# Worked Trials on a Lysine-Rich Face of an ABM Domain

The target is an ABM domain-containing protein from Venturia. The face to be bound poses a mixed chemical problem. Its helices carry many positive charges (K63, R66, K67, R72), and K57, K73 and K91 add more nearby. Among them lie greasy or aromatic residues (I7, I9, Y76, M80, V93) and two acids, E68 and E77. A binder must answer charge, grease and polarity at close quarters.

Target sequence: MSTQSTIHITFELPPKSLPKFYNALKTLQQHVIAEPECVYFNCFELPKQPGKVRIVKIWNQDKKWRKEAQARKSYYEPFMRVVNALETKPKKVEALQPIEGFYFGR

The binder is an 87-residue miniprotein that meets this face mostly through its strands and the loops between them.

Starting binder sequence: MKKFTVVSIDEYEVDGFTVYSFAVRDEEAEDGEYGYLFYVVVYDEEEKEYTLYKNSLGKIKEIDKDDEVYEYLTKLAKKAIKRNKKR

In silico complex, binder last:
Amino acid sequence: MSTQSTIHITFELPPKSLPKFYNALKTLQQHVIAEPECVYFNCFELPKQPGKVRIVKIWNQDKKWRKEAQARKSYYEPFMRVVNALETKPKKVEALQPIEGFYFGR
Amino acid sequence: MKKFTVVSIDEYEVDGFTVYSFAVRDEEAEDGEYGYLFYVVVYDEEEKEYTLYKNSLGKIKEIDKDDEVYEYLTKLAKKAIKRNKKR
């Protein structure tokens, strides 16, 4: 259905700060995956690009829902405080619109 | 015209939104009533649009753009965004 939202977030961090970043990310992940609307969460490093890390989240809800959800959630704030102290460049956020007919998940 | 006093503001960015969480004291609360209200302004960085929500014990209601609270709190959020962008 066209109500799905895909979010890519790419962080740029000092490689020696990655353990601290991943510790904070584990806490965030537990909150995110506890939401019934979250259908995918994963974290990737970009090969040959030390310090670049990408998070992919998929919600079974649209942008309107994601915006409204911010009014009831505060668990991003501690994570963003850690990121803001560590990032060497501003994170890049990409909202992706799925193309109908291609989705497959096992 | 102000009906309440802003007690605190928290700001952070999430997934292409800038979120301003307001805790306000309702100055029109009657004697013996607890008068704290919670509002959230969400700024959509892509669409350049402000939306105001009221959080009543977990129930979320979007506040109409005709509401005086909308104009008031979005003005405060706009001032914070302008200051934070660094000149």

Every structure and outcome below is a model prediction, so binding effects may differ from what an experiment would show. Each trial changes the template, meaning the best-ranked design so far, and a change is carried forward only if it is predicted to improve on that template.

## Trial 1: E13D/S21N/A80V

What happens when an acid is shortened at the interface while two residues outside it also change? In the binder, E13 sits on strand 1, only grazing the target's M80 and K91. S21 on strand 2 and A80 in helix 1 have no steady target contact.

Result: The trio is favored by the calculation and becomes the new template. D13 now forms a salt bridge with the target's K91, while N21 and V80 still touch nothing steadily. Binder T51 loses its packing against K67. The new charge pair may help, but the three changes arrive together and the gain cannot be assigned.

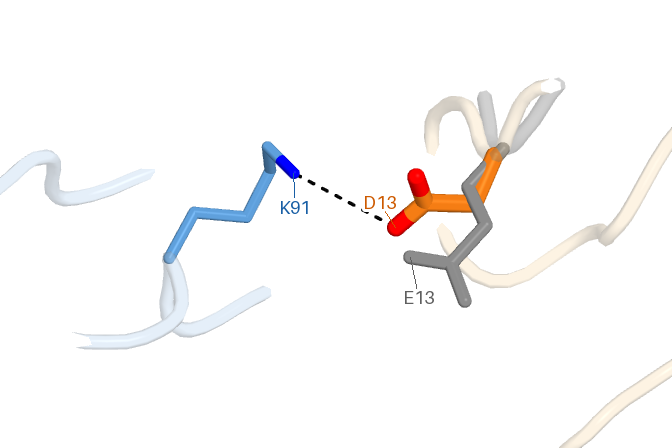
Close-up of E13D, with the old side chain gray, the new one orange and the target's K91 blue. The close-ups each come from a single predicted structure, whose polar contacts are dashed; a bond that most other predictions lack is treated as absent in the text.

## Trial 2: D15E/D44Q/E46D

Can three acidic positions be retuned at once? Binder D15, in a loop, packs against the target's I7 and pairs with K57. D44 on strand 3 and E46 in a loop each form a salt bridge with K63.

Result: This combination is disfavored by the calculation, so the template stays. E15 reaches further, pairing with K57 and R66 and hydrogen-bonding to W59 and Y76. D46 keeps its bridge to K63, but Q44 trades its own for a hydrogen bond to K67. Losing that charge pair is one possible cost; the trial cannot isolate it.

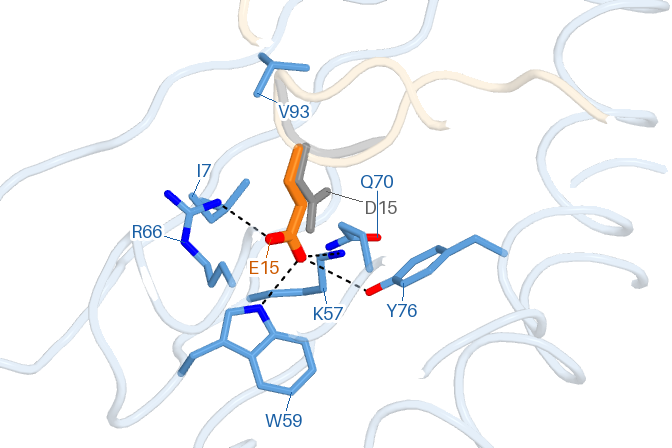
Close-up of D15E with the target's I7, K57, W59, R66, Q70, Y76 and V93.

## Trial 3: D10N/E47K/N55S

What if one acid becomes neutral, another becomes basic, and an asparagine shrinks? Binder D10 on strand 1 lies against the target's E77, like charge near like. E47, in a loop, only skims K63. N55 on strand 4 hydrogen-bonds to the backbone of A71.

Result: Disfavored by the calculation; the template is unchanged. N10 does gain a hydrogen bond to E77, but S55 has no steady contact, and binder Y12 loses its hydrogen bond to the backbone of K73. Those lost polar contacts plausibly outweigh the gain, though no single change can be blamed.

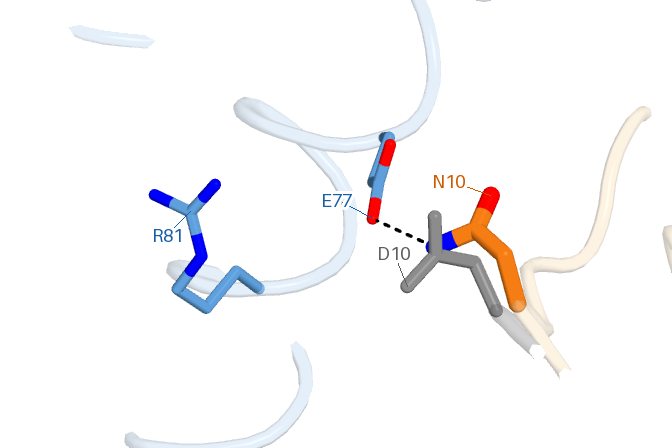
Close-up of D10N with the target's E77 and R81.

## Trial 4: G16E

What does a side chain add where there was none? Binder G16 sits in the loop beside D15 and just brushes the target's V93. This is the only change.

Result: The calculation favors G16E, and it joins the template. E16 packs on the target's K63 and forms salt bridges with K63 and R66. D15 also picks up a bridge to R66, while D10 no longer packs against E77. A negative charge placed near two positive ones is the likely reason.

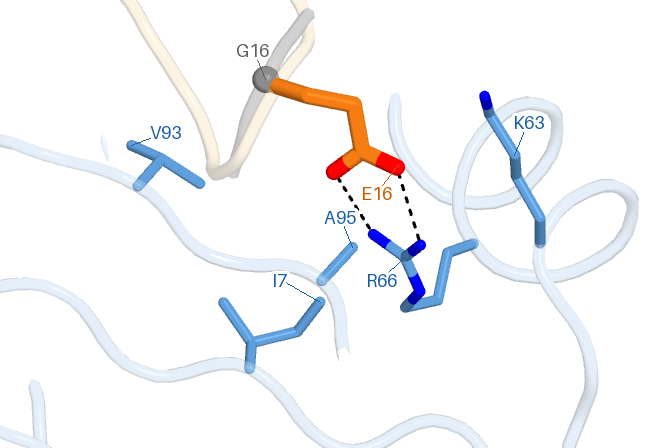
Close-up of G16E with the target's I7, K63, R66, V93 and A95.

## Trial 5: V14F/E47R/Y53F

Does more aromatic bulk help, alongside a charge reversal? Binder V14 on strand 1 packs on the target's Q70 and Y76. E47 lies at the edge of K63's reach, and Y53 on strand 4 packs on E68 and A71.

Result: Together these are strongly disfavored by the calculation, and the template holds. F14 adds contact with R66 and F53 adds contact with K67, yet R47 brings a positive charge close to K63, and binder V19 loses its packing on Q70. Charge repulsion at R47 may contribute, but the size of the drop is not explained by the contacts.

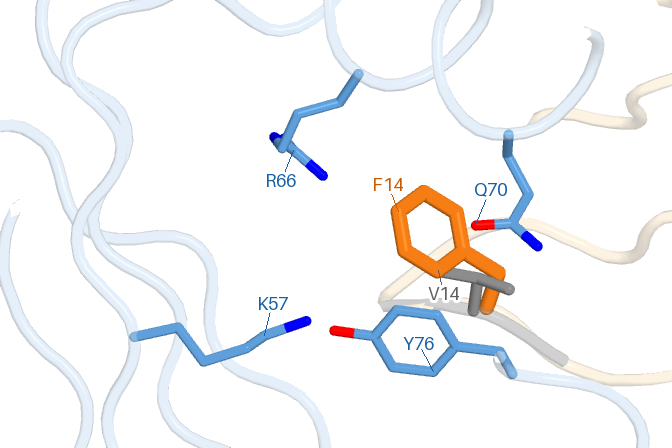
Close-up of V14F with the target's K57, R66, Q70 and Y76.

## Trial 6: D10A/Y12W/I60V

What if an acid is removed, an aromatic enlarged and an aliphatic trimmed? Binder D10 sits near the like-charged E77 of the target. Y12, also on strand 1, packs on Y76 and E77. I60 on strand 5 packs on A71 and R72.

Result: Favored by the calculation, and all three changes enter the template. A10 makes no steady contact, W12 adds S74 to its partners, and V60 adds E68. Binder Y53 also gains packing on K67. Relief of the repulsion at E77 and a broader aromatic surface at position 12 are both plausible sources of the gain, which the trial does not divide.

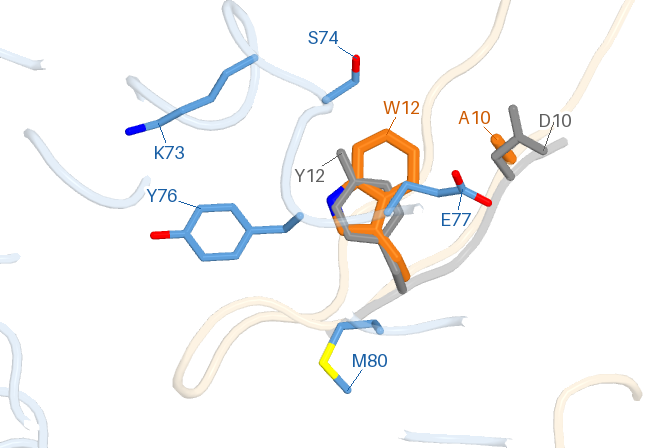
Close-up of Y12W and D10A with the target's K73, S74, Y76, E77 and M80.

## Trial 7: D13E/D15L/N55G

Could the loop acid give way to grease, since the target's I7 is right there? Binder D15 packs on I7 and pairs with K57 and R66. D13 pairs with K91, and N55 hydrogen-bonds to the backbone of A71.

Result: The set is strongly disfavored by the calculation; the template remains. L15 does find greasy partners in I7, I9 and V93, and E13 keeps its bridge to K91. But position 15 loses both of its charge pairs, E16 loses its bridge to K63, and G55 has no steady contact. Uncompensated positive charge is a likely factor, though the changes are not separated.

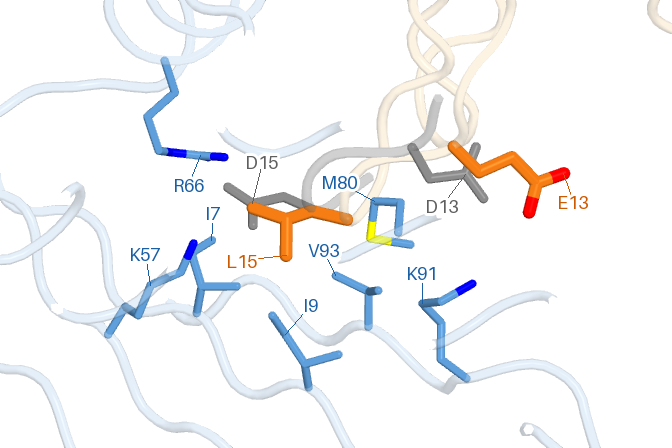
Close-up of D15L and D13E with the target's I7, I9, K57, R66, M80, K91 and V93.

## Trial 8: D15W

How does a large aromatic fare at position 15 on its own? The template's D15 touches the target's I7 and holds salt bridges with K57 and R66.

Result: Strongly disfavored by the calculation, so D15 stays. W15 packs widely, on I9, F11, K57, Y76, F79, M80 and V93. Even so, the bridges to K57 and R66 are gone, and neighboring E16 loses its contacts with K63. More contact evidently does not make up for the lost negative charge in this model.

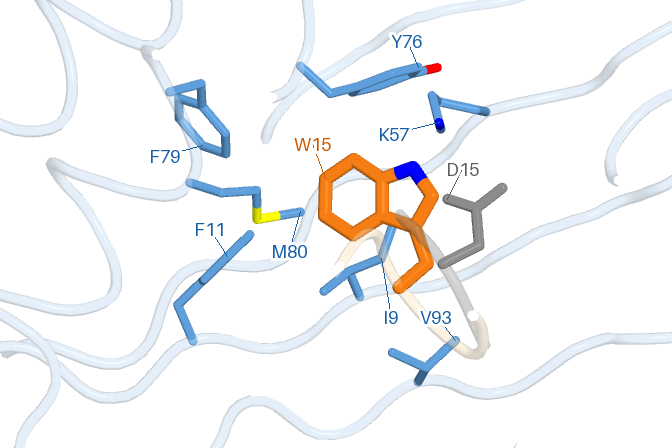
Close-up of D15W with the target's I9, F11, K57, Y76, F79, M80 and V93.

## Trial 9: D15K

What if the charge at position 15 is reversed? The same binder aspartate, paired with the target's K57 and R66, becomes a lysine, with nothing else altered.

Result: The calculation strongly disfavors D15K, and the template is kept. The model does not settle on a trustworthy bound arrangement, so no new contacts can be read. Putting a positive charge where K57 and R66 already sit would be expected to repel.

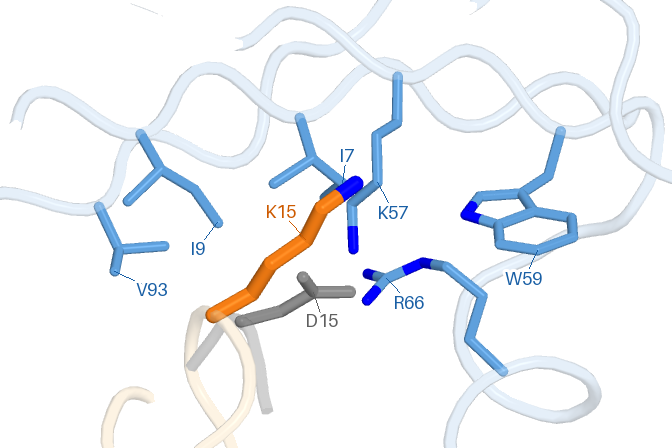
Close-up of D15K, the variant laid onto the earlier design's pose, with the target's I7, I9, K57, W59, R66 and V93.

## Trial 10: W12N/V19T/E46D

Can smaller or more polar side chains serve on strands 1 and 2? Binder W12 packs on the target's S74, Y76 and E77. V19 on strand 2 packs on Q70, and E46 forms a salt bridge with K63.

Result: Strongly disfavored by the calculation; nothing is carried forward. N12, T19 and D46 all retreat to glancing contact, and N55 loses its hydrogen bond to the backbone of A71. The loss of aromatic surface at position 12 probably matters, but its share is unknown.

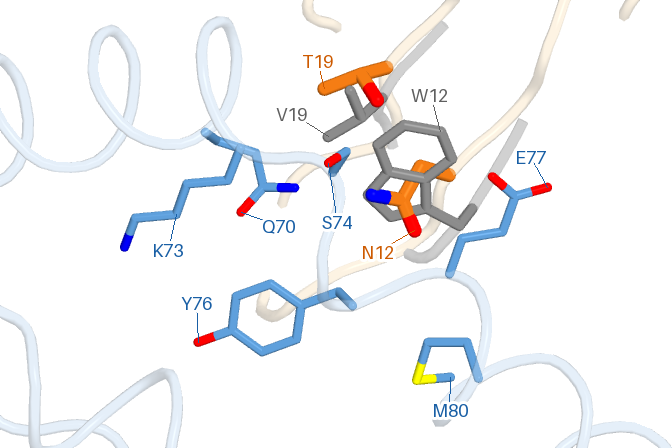
Close-up of W12N and V19T with the target's Q70, K73, S74, Y76, E77 and M80.

## Trial 11: D15S/E46H/K86H

Is a small polar residue enough at position 15? Binder D15 pairs with the target's K57 and R66, and E46 pairs with K63. K86, in a loop near the chain's end, has no steady contact.

Result: This group too is strongly disfavored by the calculation, and the template stands. S15 and H46 only graze their surroundings, H86 touches nothing steadily, and E16 loses its bridge to K63. Lost negative charge is the simplest explanation, shared between positions 15 and 46 in unknown proportion.

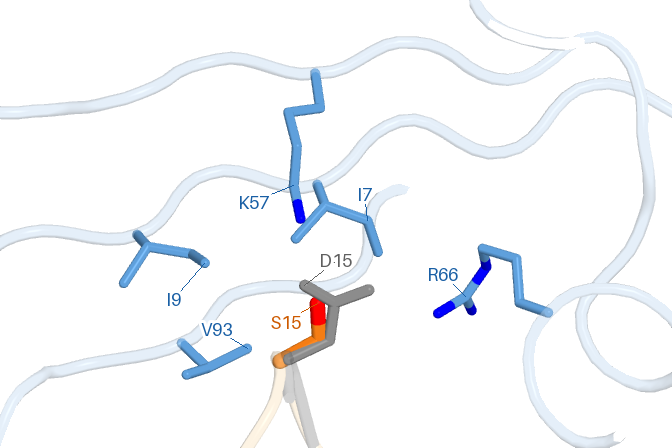
Close-up of D15S with the target's I7, I9, K57, R66 and V93.

## Trial 12: W12H/Y34E/G35A

Will a smaller aromatic ring do at position 12? Binder W12 packs on the target's S74, Y76 and E77. Y34 and G35 lie in a loop without steady target contact.

Result: Disfavored by the calculation, leaving the template as it was. H12 still packs on Y76 and E77 but loses S74, and E34 and A35 remain out of contact. The smaller, more polar ring may be the cause, although the loop changes cannot be excluded.

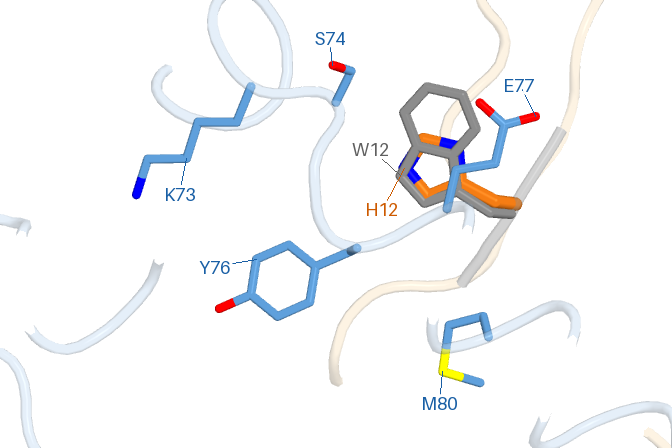
Close-up of W12H with the target's K73, S74, Y76, E77 and M80.

## Trial 13: F17L/Y53H/K86R

What if two aromatics on neighboring parts of the interface are replaced? Binder F17 on strand 2 packs on the target's K63, R66 and K67. Y53 packs on K67, E68 and A71, while K86 stays clear of the target.

Result: The calculation disfavors the combination, and the template persists. L17 packs only on K67, and H53 loses A71; R86 has no steady contact. Binder D44 and E47 both gain salt bridges with K67, but these do not rescue the design. Reduced aromatic surface is a reasonable suspect.

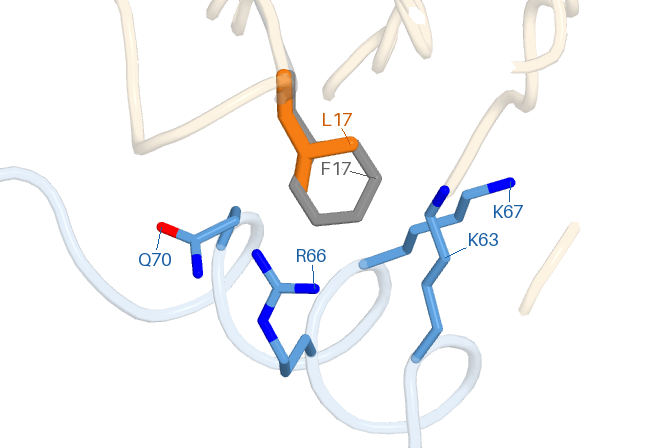
Close-up of F17L with the target's K63, R66, K67 and Q70.

## Trial 14: D13E

Does acid length matter at position 13 when tested alone? Binder D13 forms a salt bridge with the target's K91.

Result: D13E is neither favored nor disfavored by the calculation, and the template keeps D13. E13 holds the same bridge and also packs along K91. The charge is preserved, which probably explains the near-tie.

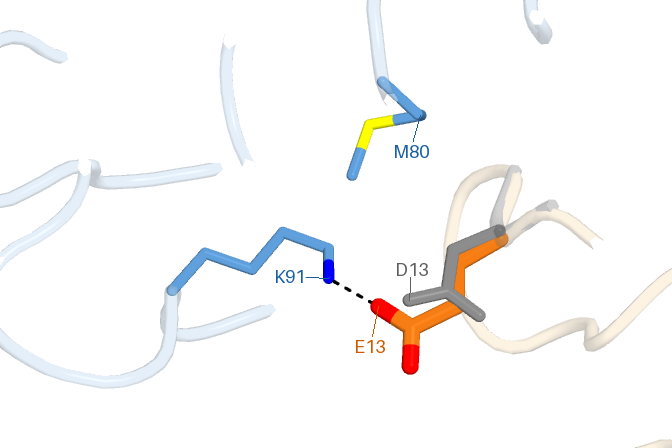
Close-up of D13E with the target's M80 and K91.

## Trial 15: K86P

Can a change far from the target alter the prediction? Binder K86 has no steady target contact, and here it becomes proline.

Result: The calculation is indifferent, so the template is retained. P86 makes no steady contact either, which fits the lack of effect.

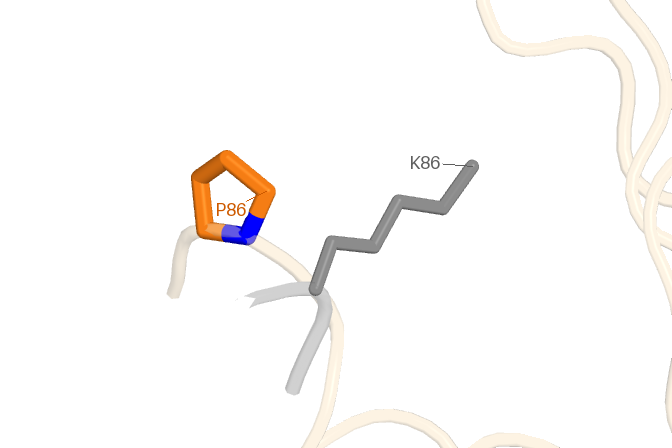
Close-up of K86P, the old binder laid onto the new pose; no target residue is close enough to be drawn.

## Trial 16: E47Q

What is the negative charge at position 47 worth? Binder E47 comes only marginally near the target's K63, and glutamine removes the charge at similar size.

Result: About level with the template, E47Q is neither favored nor disfavored by the calculation and is not adopted. Q47 has the same marginal contact with K63. There was probably little interaction to lose.

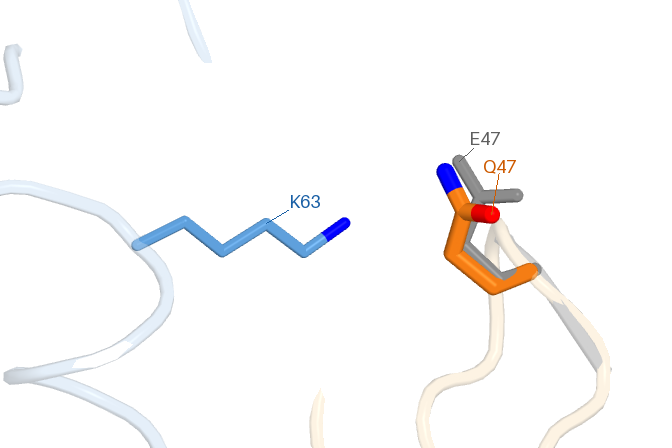
Close-up of E47Q with the target's K63.

## Trial 17: D13L/D15E/V40M

What if position 13 turns greasy, 15 lengthens and 40 grows? Binder D13 pairs with the target's K91, and D15 with K57 and R66. V40 on strand 3 packs on A71.

Result: Strongly disfavored by the calculation; the template survives. L13 packs on M80 and K91 but has no charge to offer. E15 keeps both bridges and adds a hydrogen bond to W59, while M40 shifts from A71 to R72. Binder W12 gains contacts, but E16, V19 and Y53 each lose some packing. The missing charge at position 13 may contribute, since D13E keeps it without penalty.

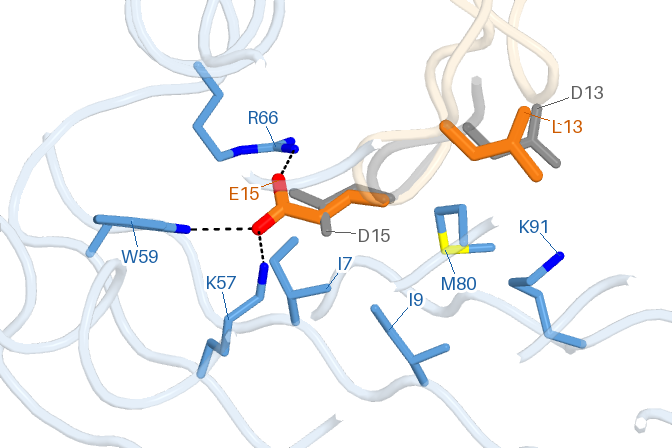
Close-up of D15E and D13L with the target's I7, I9, K57, W59, R66, M80 and K91.

## The best design

The overall best is the template set in trial 6. It carries E13D/S21N/A80V, G16E and D10A/Y12W/I60V, and the calculation strongly favors it over the starting design.

Final binder sequence: MKKFTVVSIAEWDVDEFTVYNFAVRDEEAEDGEYGYLFYVVVYDEEEKEYTLYKNSLGKVKEIDKDDEVYEYLTKLAKKVIKRNKKR

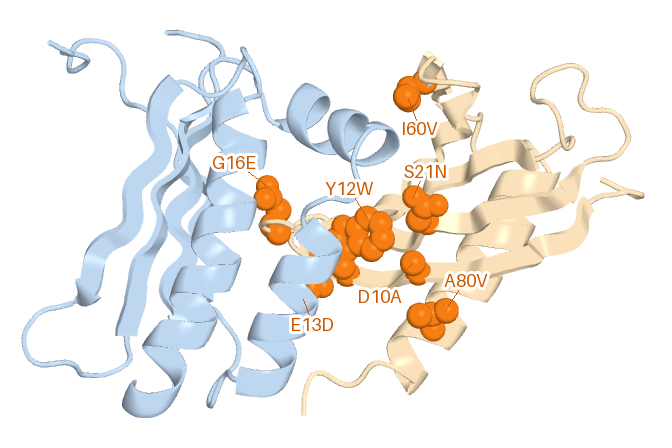
The whole final complex, target pale blue and binder pale orange, with the side chains that differ from the start as orange spheres.

## What this target wants from a binder

The predictions favor negative charge set against the target's lysines and arginines. Position 15 is the clearest case: tryptophan and lysine each fail there alone, and leucine and serine fail in company. Aspartate is the best choice seen; glutamate appears only in disfavored groups, so its own effect is open. Glutamate at 16 is supported by a single change. At 13, either acid serves K91 about equally well. Acids at 44 and 46 pair with K63, but their worth is never isolated.

Position 12 appears to want a broad aromatic to lie against Y76 and E77. Tryptophan arrives in a favored group, and asparagine and histidine in disfavored ones. F17 and Y53 cover the K67 region, and their replacements also come only in disfavored groups. Valines at 14, 19, 40, 42 and 60 supply modest greasy contact; enlarging 14 or 40, or making 19 polar, has no support here. N55 is worth keeping for its hydrogen bond to the backbone of A71, with the same caution.

What to avoid is positive charge facing K57 and R66, and probably near K63 as well. An acid close to E77 is also doubtful. Finally, extra contact is not a goal in itself: at position 15, the predictions favor a small, well-paired acid over a large side chain that touches far more.